The starting design is a 77-residue helical minibinder that rests its second and third helices against its target, a KTSC domain-containing protein. All structures and binding outcomes described here are computed, and none has been measured in an experiment.

Target sequence: MERKSVRSSNLVSIGYDVNNKILEIEFHNGGVYQYSNVSFDVYEELMDAKSHGTYFSANIRNNTNYKTKKLK

Starting design: DEVVREVDRVFRRDAEEAEASGSIREVRRLVRQAKGDYKRVMNELTDPRQKQAVFALFVKYLRRIKRRLRELERAAQ

Predicted starting complex, target first:
């Protein structure tokens, strides 16, 4: 999945697969995770947020609606 | 792909119009128009590759339109 770099203390890059509703995030520790069942609206809110890391932690990280898969 | 190229032209025109505008109201209208056009196109597409391409174009050009909106809003403060 193609990702775009972001300016964040926690996140390195963010990608989105619109067909499968998969959000993919690269973290500074080298980890790459996928979050399933992420709507386009949630992706848009993440990308528009003042802080990508704050939005992720508050709305995505521990949200049980999103299945998490570690790729790296 | 002719569908993707046509979408590119439409969204590019919206972004260029926003960047040339000095009106907050006009640029907000362009945001709504681009989102509406995106939804209509995505509802008609069935090819996943076309959908991903149109999504990428929409994000690229919407970012330009929203950036212009923020510039105008800051100038008005």
């Amino acid at each position: 999945m193609e990702r775009k770099s972001v300016r964040s203390s926690n996140l390195v890059s963010i990608g989105y697969d619109v067909n499968n509703k998969i959000l993919e995030i690269e973290f500074h520790n080298g980890g790459v995770y996928q979050y399933s069942n992420v709507s386009f609206d949630v992706y848009e809110e993440l990308m528009d947020a003042k802080s990508h890391g704050t939005y992720f932690s508050a709305n995505i990280r521990n949200n049980t609606n999103y299945k998490t898969k570690k790729l790296k | 792909d002719e569908v993707v190229r046509e979408v590119d032209r439409v969204f590019r025109r919206d972004a260029e119009e926003a960047e040339a505008s000095g009106s907050i109201r006009e640029v907000r209208r362009l945001v709504r128009q681009a989102k509406g056009d995106y939804k209509r196109v995505m509802n008609e597409l069935t090819d996943p590759r076309q959908k991903q391409a149109v999504f990428a174009l929409f994000v690229k050009y919407l970012r330009r339109i929203k950036r212009r909106l923020r510039e105008l809003e800051r100038a008005a403060q």

Binder F55 lies on a hydrophobic patch formed by target Y16, V18, F40 and Y43. Around it, binder Y38 and F58 touch target F40, and binder M42 meets target V18. At one edge, binder P48 and K51 contact target N19, while binder Q52 hydrogen bonds to the backbone of target Y16 and V18. At the other, binder K35 pairs with target E44, and binder K66 with target E44 and D48. Each round makes substitutions in the template, the best binder so far.

Round 1. What do Y38->F in helix 2 and K51->R in helix 3 do?

Result: Predicted binding is greatly improved, and both substitutions enter the template. F38 stays against target F40 without the hydroxyl, while R51 turns a packing contact with target N19 into a hydrogen bond. Binder K35 gains a salt bridge to target D48, and binder K39 reaches target F40 and D41, although binder Q52 loses its backbone bonds. Either substitution could account for the gain.

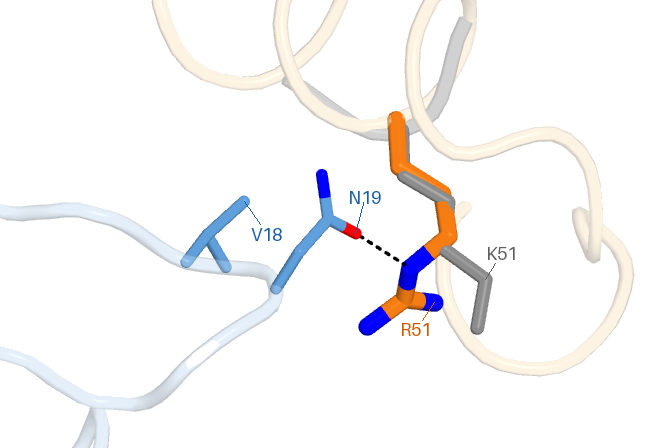
K51->R beside target V18 and N19, with the old side chain gray, the new one orange and target residues blue. Only one of the repeated predictions is pictured each time, with dashes for its possible hydrogen bonds; the text goes by what most predictions agree on, which may be fewer bonds.

Round 2. How does the template respond to R51->Y with F55->M?

Result: Predicted binding is sharply reduced. The arginine that bonds to target N19 and the ring on the hydrophobic patch are both replaced. The binder cannot be placed reliably, so its new contacts are unknown.

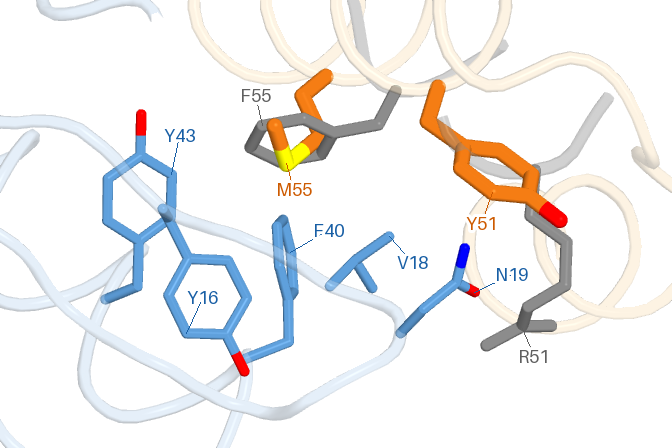
F55->M and R51->Y near target Y16, V18, N19, F40 and Y43.

Round 3. What about Q52->W and F58->Y, both in helix 3?

Result: The pair leaves predicted binding much reduced. W52, like the glutamine before it, only grazes the target. Y58 keeps the contact with target F40 and adds a hydrogen bond to target E44. Binder R63 comes near target K4, a possible repulsion, but the contacts do not clearly explain the loss.

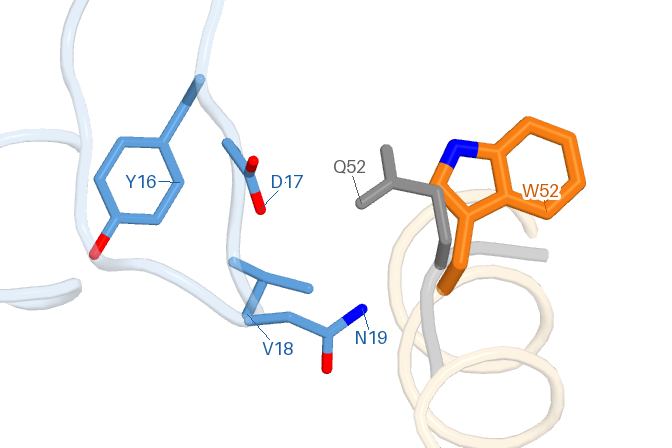
Q52->W beside target Y16, D17, V18 and N19.

Round 4. What follows from two acidic substitutions, P48->D and F55->E?

Result: Predicted binding is greatly reduced, and no dependable pose emerges. In the template, P48 makes a backbone hydrogen bond to target N19 and F55 covers nonpolar surface. Burying a carboxylate there is probably costly, though losing the proline may also matter.

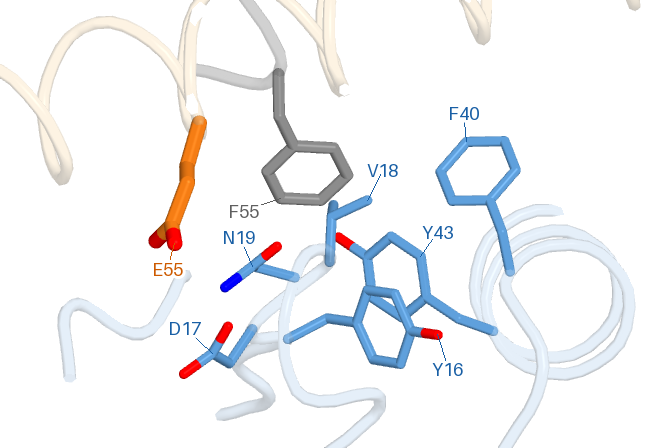
F55->E among target Y16, D17, V18, N19, F40 and Y43.

Round 5. Further along helix 3, how do R63->K and K66->S fare?

Result: Predicted binding is reduced. Binder R63 only brushes target K4 and S5, whereas binder K66 forms a salt bridge with target D48. Neither replacement keeps a lasting contact, and the missing charge pair is the likelier cause.

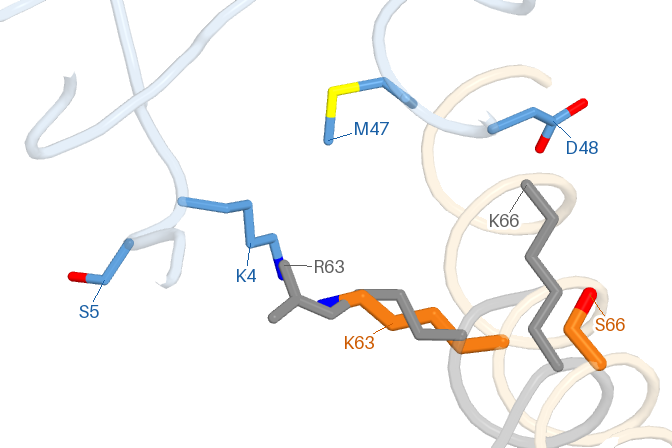
R63->K and K66->S with target K4, S5, M47 and D48.

Round 6. What happens with F38->L and R63->H?

Result: Here predicted binding is strongly reduced. L38 still touches target F40, while H63 loses the arginine's faint contacts. Leucine may fit against the target's ring less well than phenylalanine does, but its effect is not isolated.

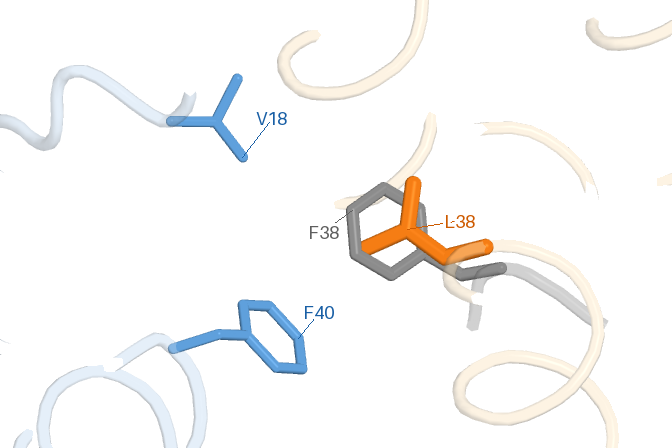
F38->L next to target V18 and F40.

Round 7. What is the effect of K35->R with Q52->E?

Result: Predicted binding is reduced. R35 preserves the lysine's salt bridges to target E44 and D48, and E52 gains a hydrogen bond to target N19. Apart from binder R63 approaching the similarly charged target K4, little in the contacts accounts for the decline.

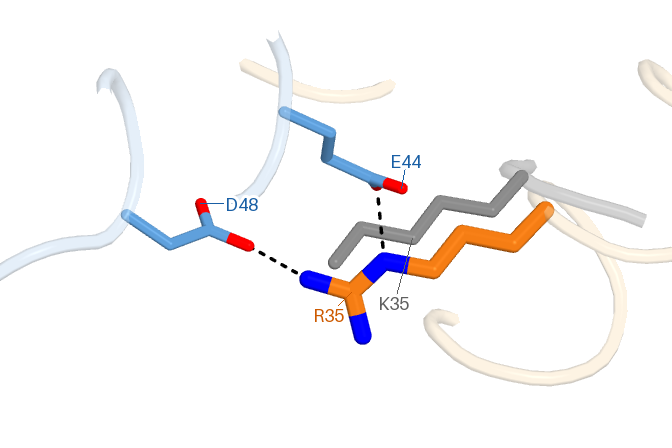
K35->R opposite target E44 and D48.

Round 8. How do F38->V and F55->D work out?

Result: Predicted binding is heavily reduced, with the binder's placement uncertain. Both template rings lie against target F40. Valine has less reach, and aspartate brings charge to a hydrophobic patch, so both may contribute.

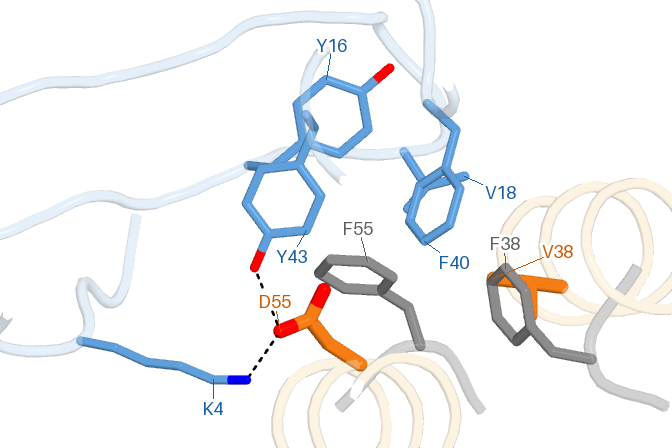
F55->D and F38->V with target K4, Y16, V18, F40 and Y43.

Round 9. What comes of pairing F55->I with K66->N?

Result: Predicted binding is greatly reduced, and no trustworthy pose is found. Asparagine cannot reproduce the lysine's salt bridge to target D48. Isoleucine keeps position 55 nonpolar, but branching close to the backbone may suit this helical site poorly.

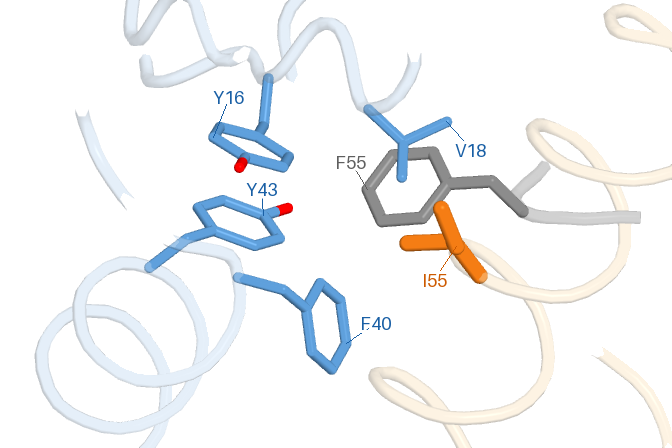
F55->I facing target Y16, V18, F40 and Y43.

Round 10. What if F38->L and Q52->E are combined?

Result: Together they leave predicted binding sharply reduced. L38 retains contact with target F40, E52 bonds to target N19, and binder R63 again nears target K4. Both designs carrying L38 lose heavily, which suggests a preference for the ring at this position.

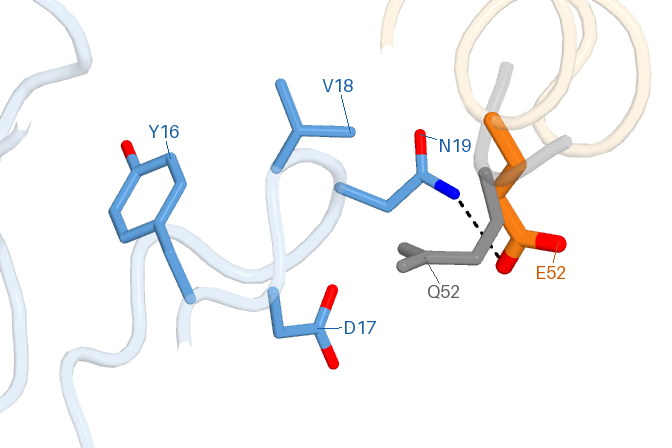
Q52->E alongside target Y16, D17, V18 and N19.

Round 11. What do R51->I and F55->W bring?

Result: Predicted binding is much reduced. I51 lies against target V18 and N19 but gives up the arginine's hydrogen bond, and binder R63 sits close to target K4. W55 touches the same patch as phenylalanine. The lost bond or the bulkier ring could be responsible.

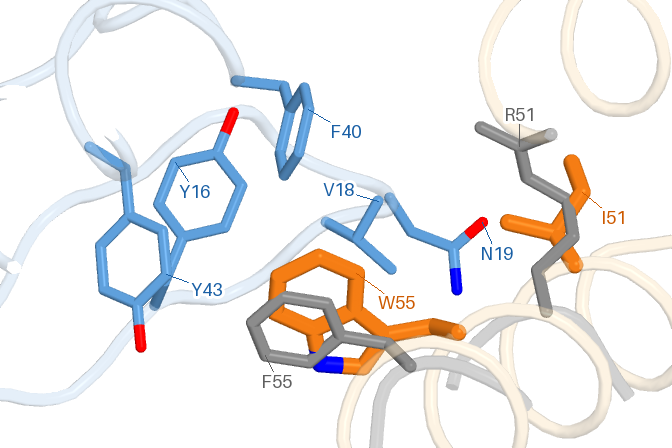
F55->W and R51->I with target Y16, V18, N19, F40 and Y43.

Round 12. How does K35->R do alongside F55->Q?

Result: Predicted binding is strongly reduced, and the new contacts cannot be assigned. Since R35 keeps the salt bridges to target E44 and D48 in round 7, suspicion falls more on the polar glutamine at the hydrophobic patch.

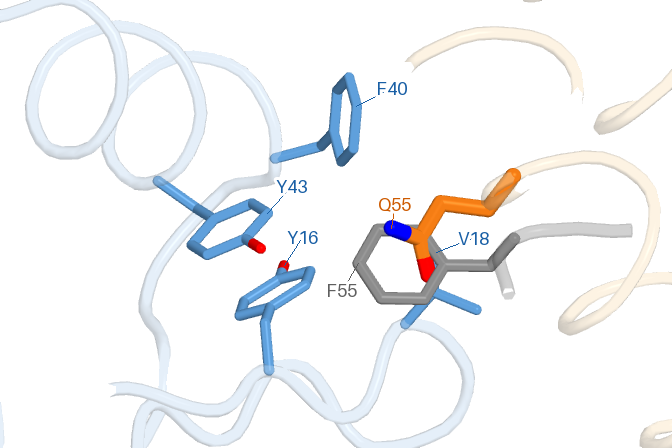
F55->Q near target Y16, V18, F40 and Y43.

Round 13. Within helix 2, what do K35->H and F38->V do?

Result: Predicted binding is greatly reduced. H35 still touches target E44, but this shorter, mostly neutral side chain loses the salt bridges to target E44 and D48. V38 remains against target F40, probably covering less of it, and binder R63 approaches target K4.

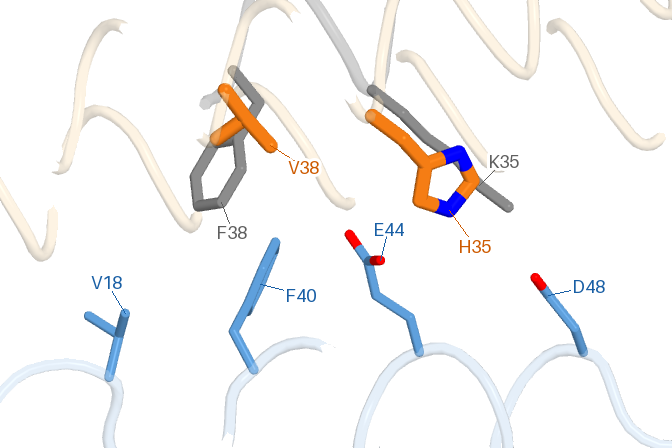
K35->H and F38->V with target V18, F40, E44 and D48.

Round 14. What about R51->T with V59->Y in helix 3?

Result: Predicted binding is steeply reduced, with no reliable placement. Threonine may be too short to keep the arginine's bond to target N19. Binder V59 only skims target Y43, and a tyrosine there might crowd the interface.

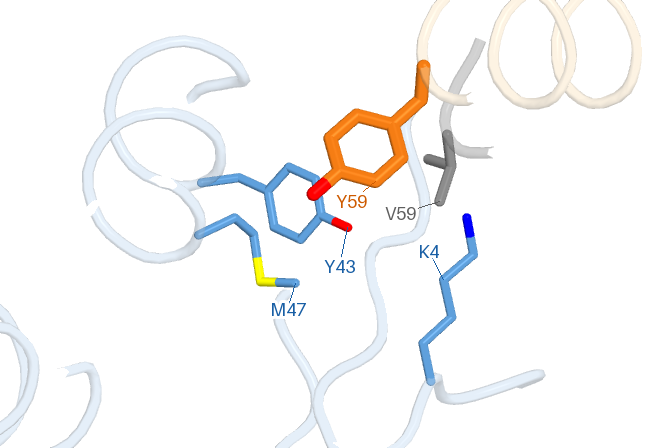
V59->Y near target K4, Y43 and M47.

Round 15. How does the template respond to F55->A with R63->L?

Result: Predicted binding is greatly improved, and this design becomes the template. The binder shifts on the target. A55 touches only target V18, while L63 trades the arginine's glancing contacts with target K4 and S5 for packing against target M47 and D48. Binder V59 reaches target F40, and binder Q52 regains its bonds to the backbone of target Y16 and V18, though binder K35 loses its salt bridges. Plausibly, the small alanine lets helix 3 settle differently while leucine supplies a new nonpolar anchor. Neither is tested alone, so the credit belongs to the pair.

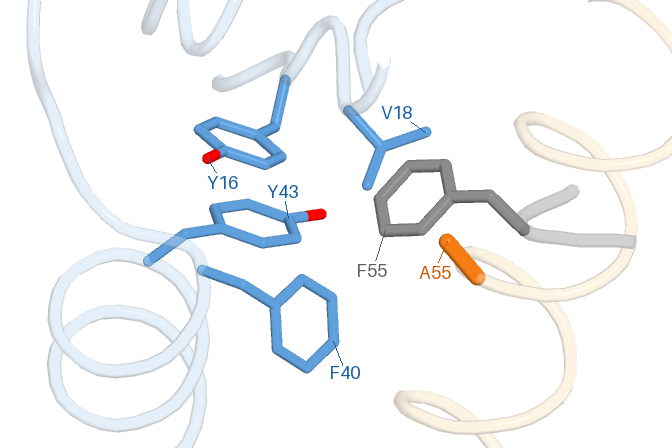
F55->A with target Y16, V18, F40 and Y43.

Round 16. What happens with F38->R and R51->Y?

Result: Against the new template, predicted binding is sharply reduced, and the pose is unresolved. A charged side chain replaces the ring beside target F40, and tyrosine replaces the arginine bonded to target N19. Either change could disrupt the interface.

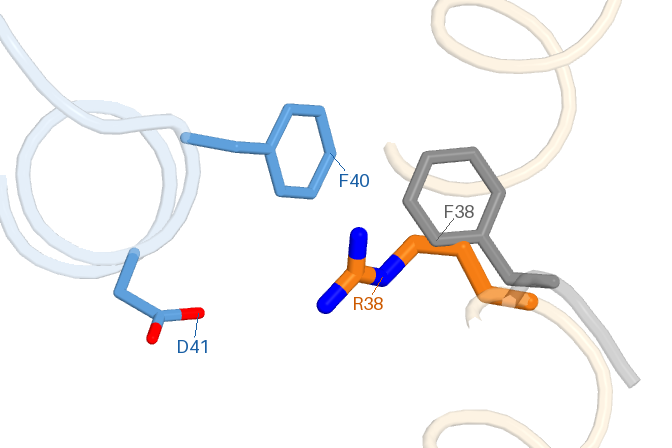
F38->R beside target F40 and D41.

Round 17. What is the effect of R9->A in helix 1 with V59->L?

Result: Predicted binding is essentially unchanged, so the template is kept. Binder position 9 has no lasting target contact with either residue. L59 keeps the valine's contacts with target F40, Y43 and M47 and adds target E44. Binder K35 regains a salt bridge to target E44 and binder R51 packs against target N19, yet these additions bring no clear benefit.

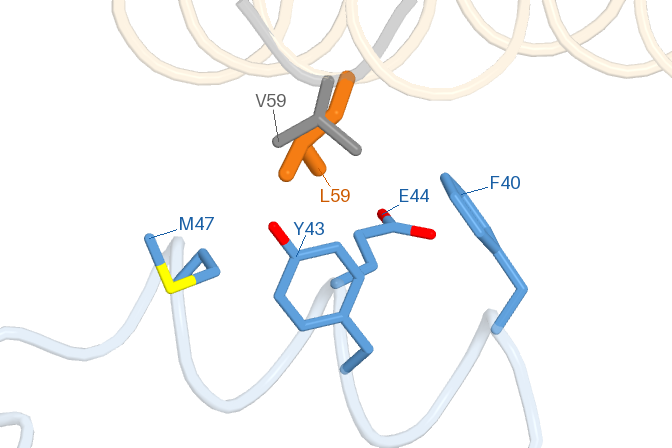
V59->L among target F40, Y43, E44 and M47.

The best design overall comes from round 15. It carries Y38->F, K51->R, F55->A and R63->L, with a confidently modelled interface and predicted binding greatly improved over the start.

Final design: DEVVREVDRVFRRDAEEAEASGSIREVRRLVRQAKGDFKRVMNELTDPRQRQAVAALFVKYLLRIKRRLRELERAAQ

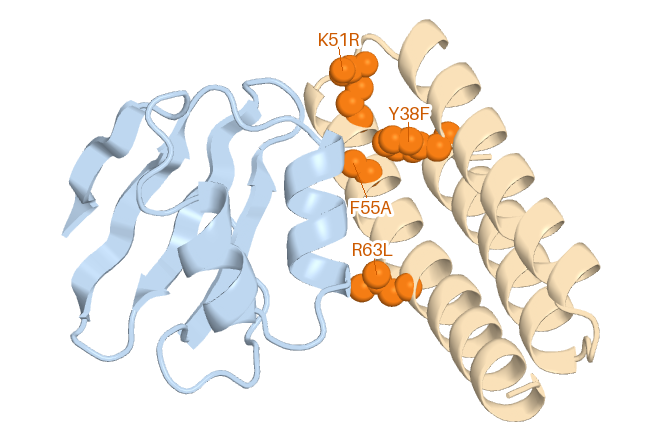
The final complex, with the target pale blue, the binder pale orange and side chains that differ from the start as orange spheres.

For this target, the predictions favor a nonpolar center with polar edges. Binder F38 and F58 meet target F40, binder M42 and A55 meet target V18, and binder V59 spans target F40, Y43 and M47, where leucine also appears acceptable. A small alanine at binder position 55 is favored together with leucine at 63, which extends the packing to target M47 and D48.

At one edge, the favored design hydrogen bonds through binder P48 and R51 to target N19, and through binder Q52 to the backbone of target Y16 and V18. At the acidic edge it offers positive side chains, pairing binder K66 with target E44 and binder R70 with target D48, while binder L62 also rests on target E44.

The predictions disfavor designs with polar or acidic residues at binder position 55, and those with methionine, isoleucine or tryptophan there also fare poorly. So do designs that replace binder F38, R51, Q52 or K66. Because every substitution comes with a partner, these preferences are inferences, and they are best judged by how the whole helix sits, since extra contacts do not always improve predicted binding.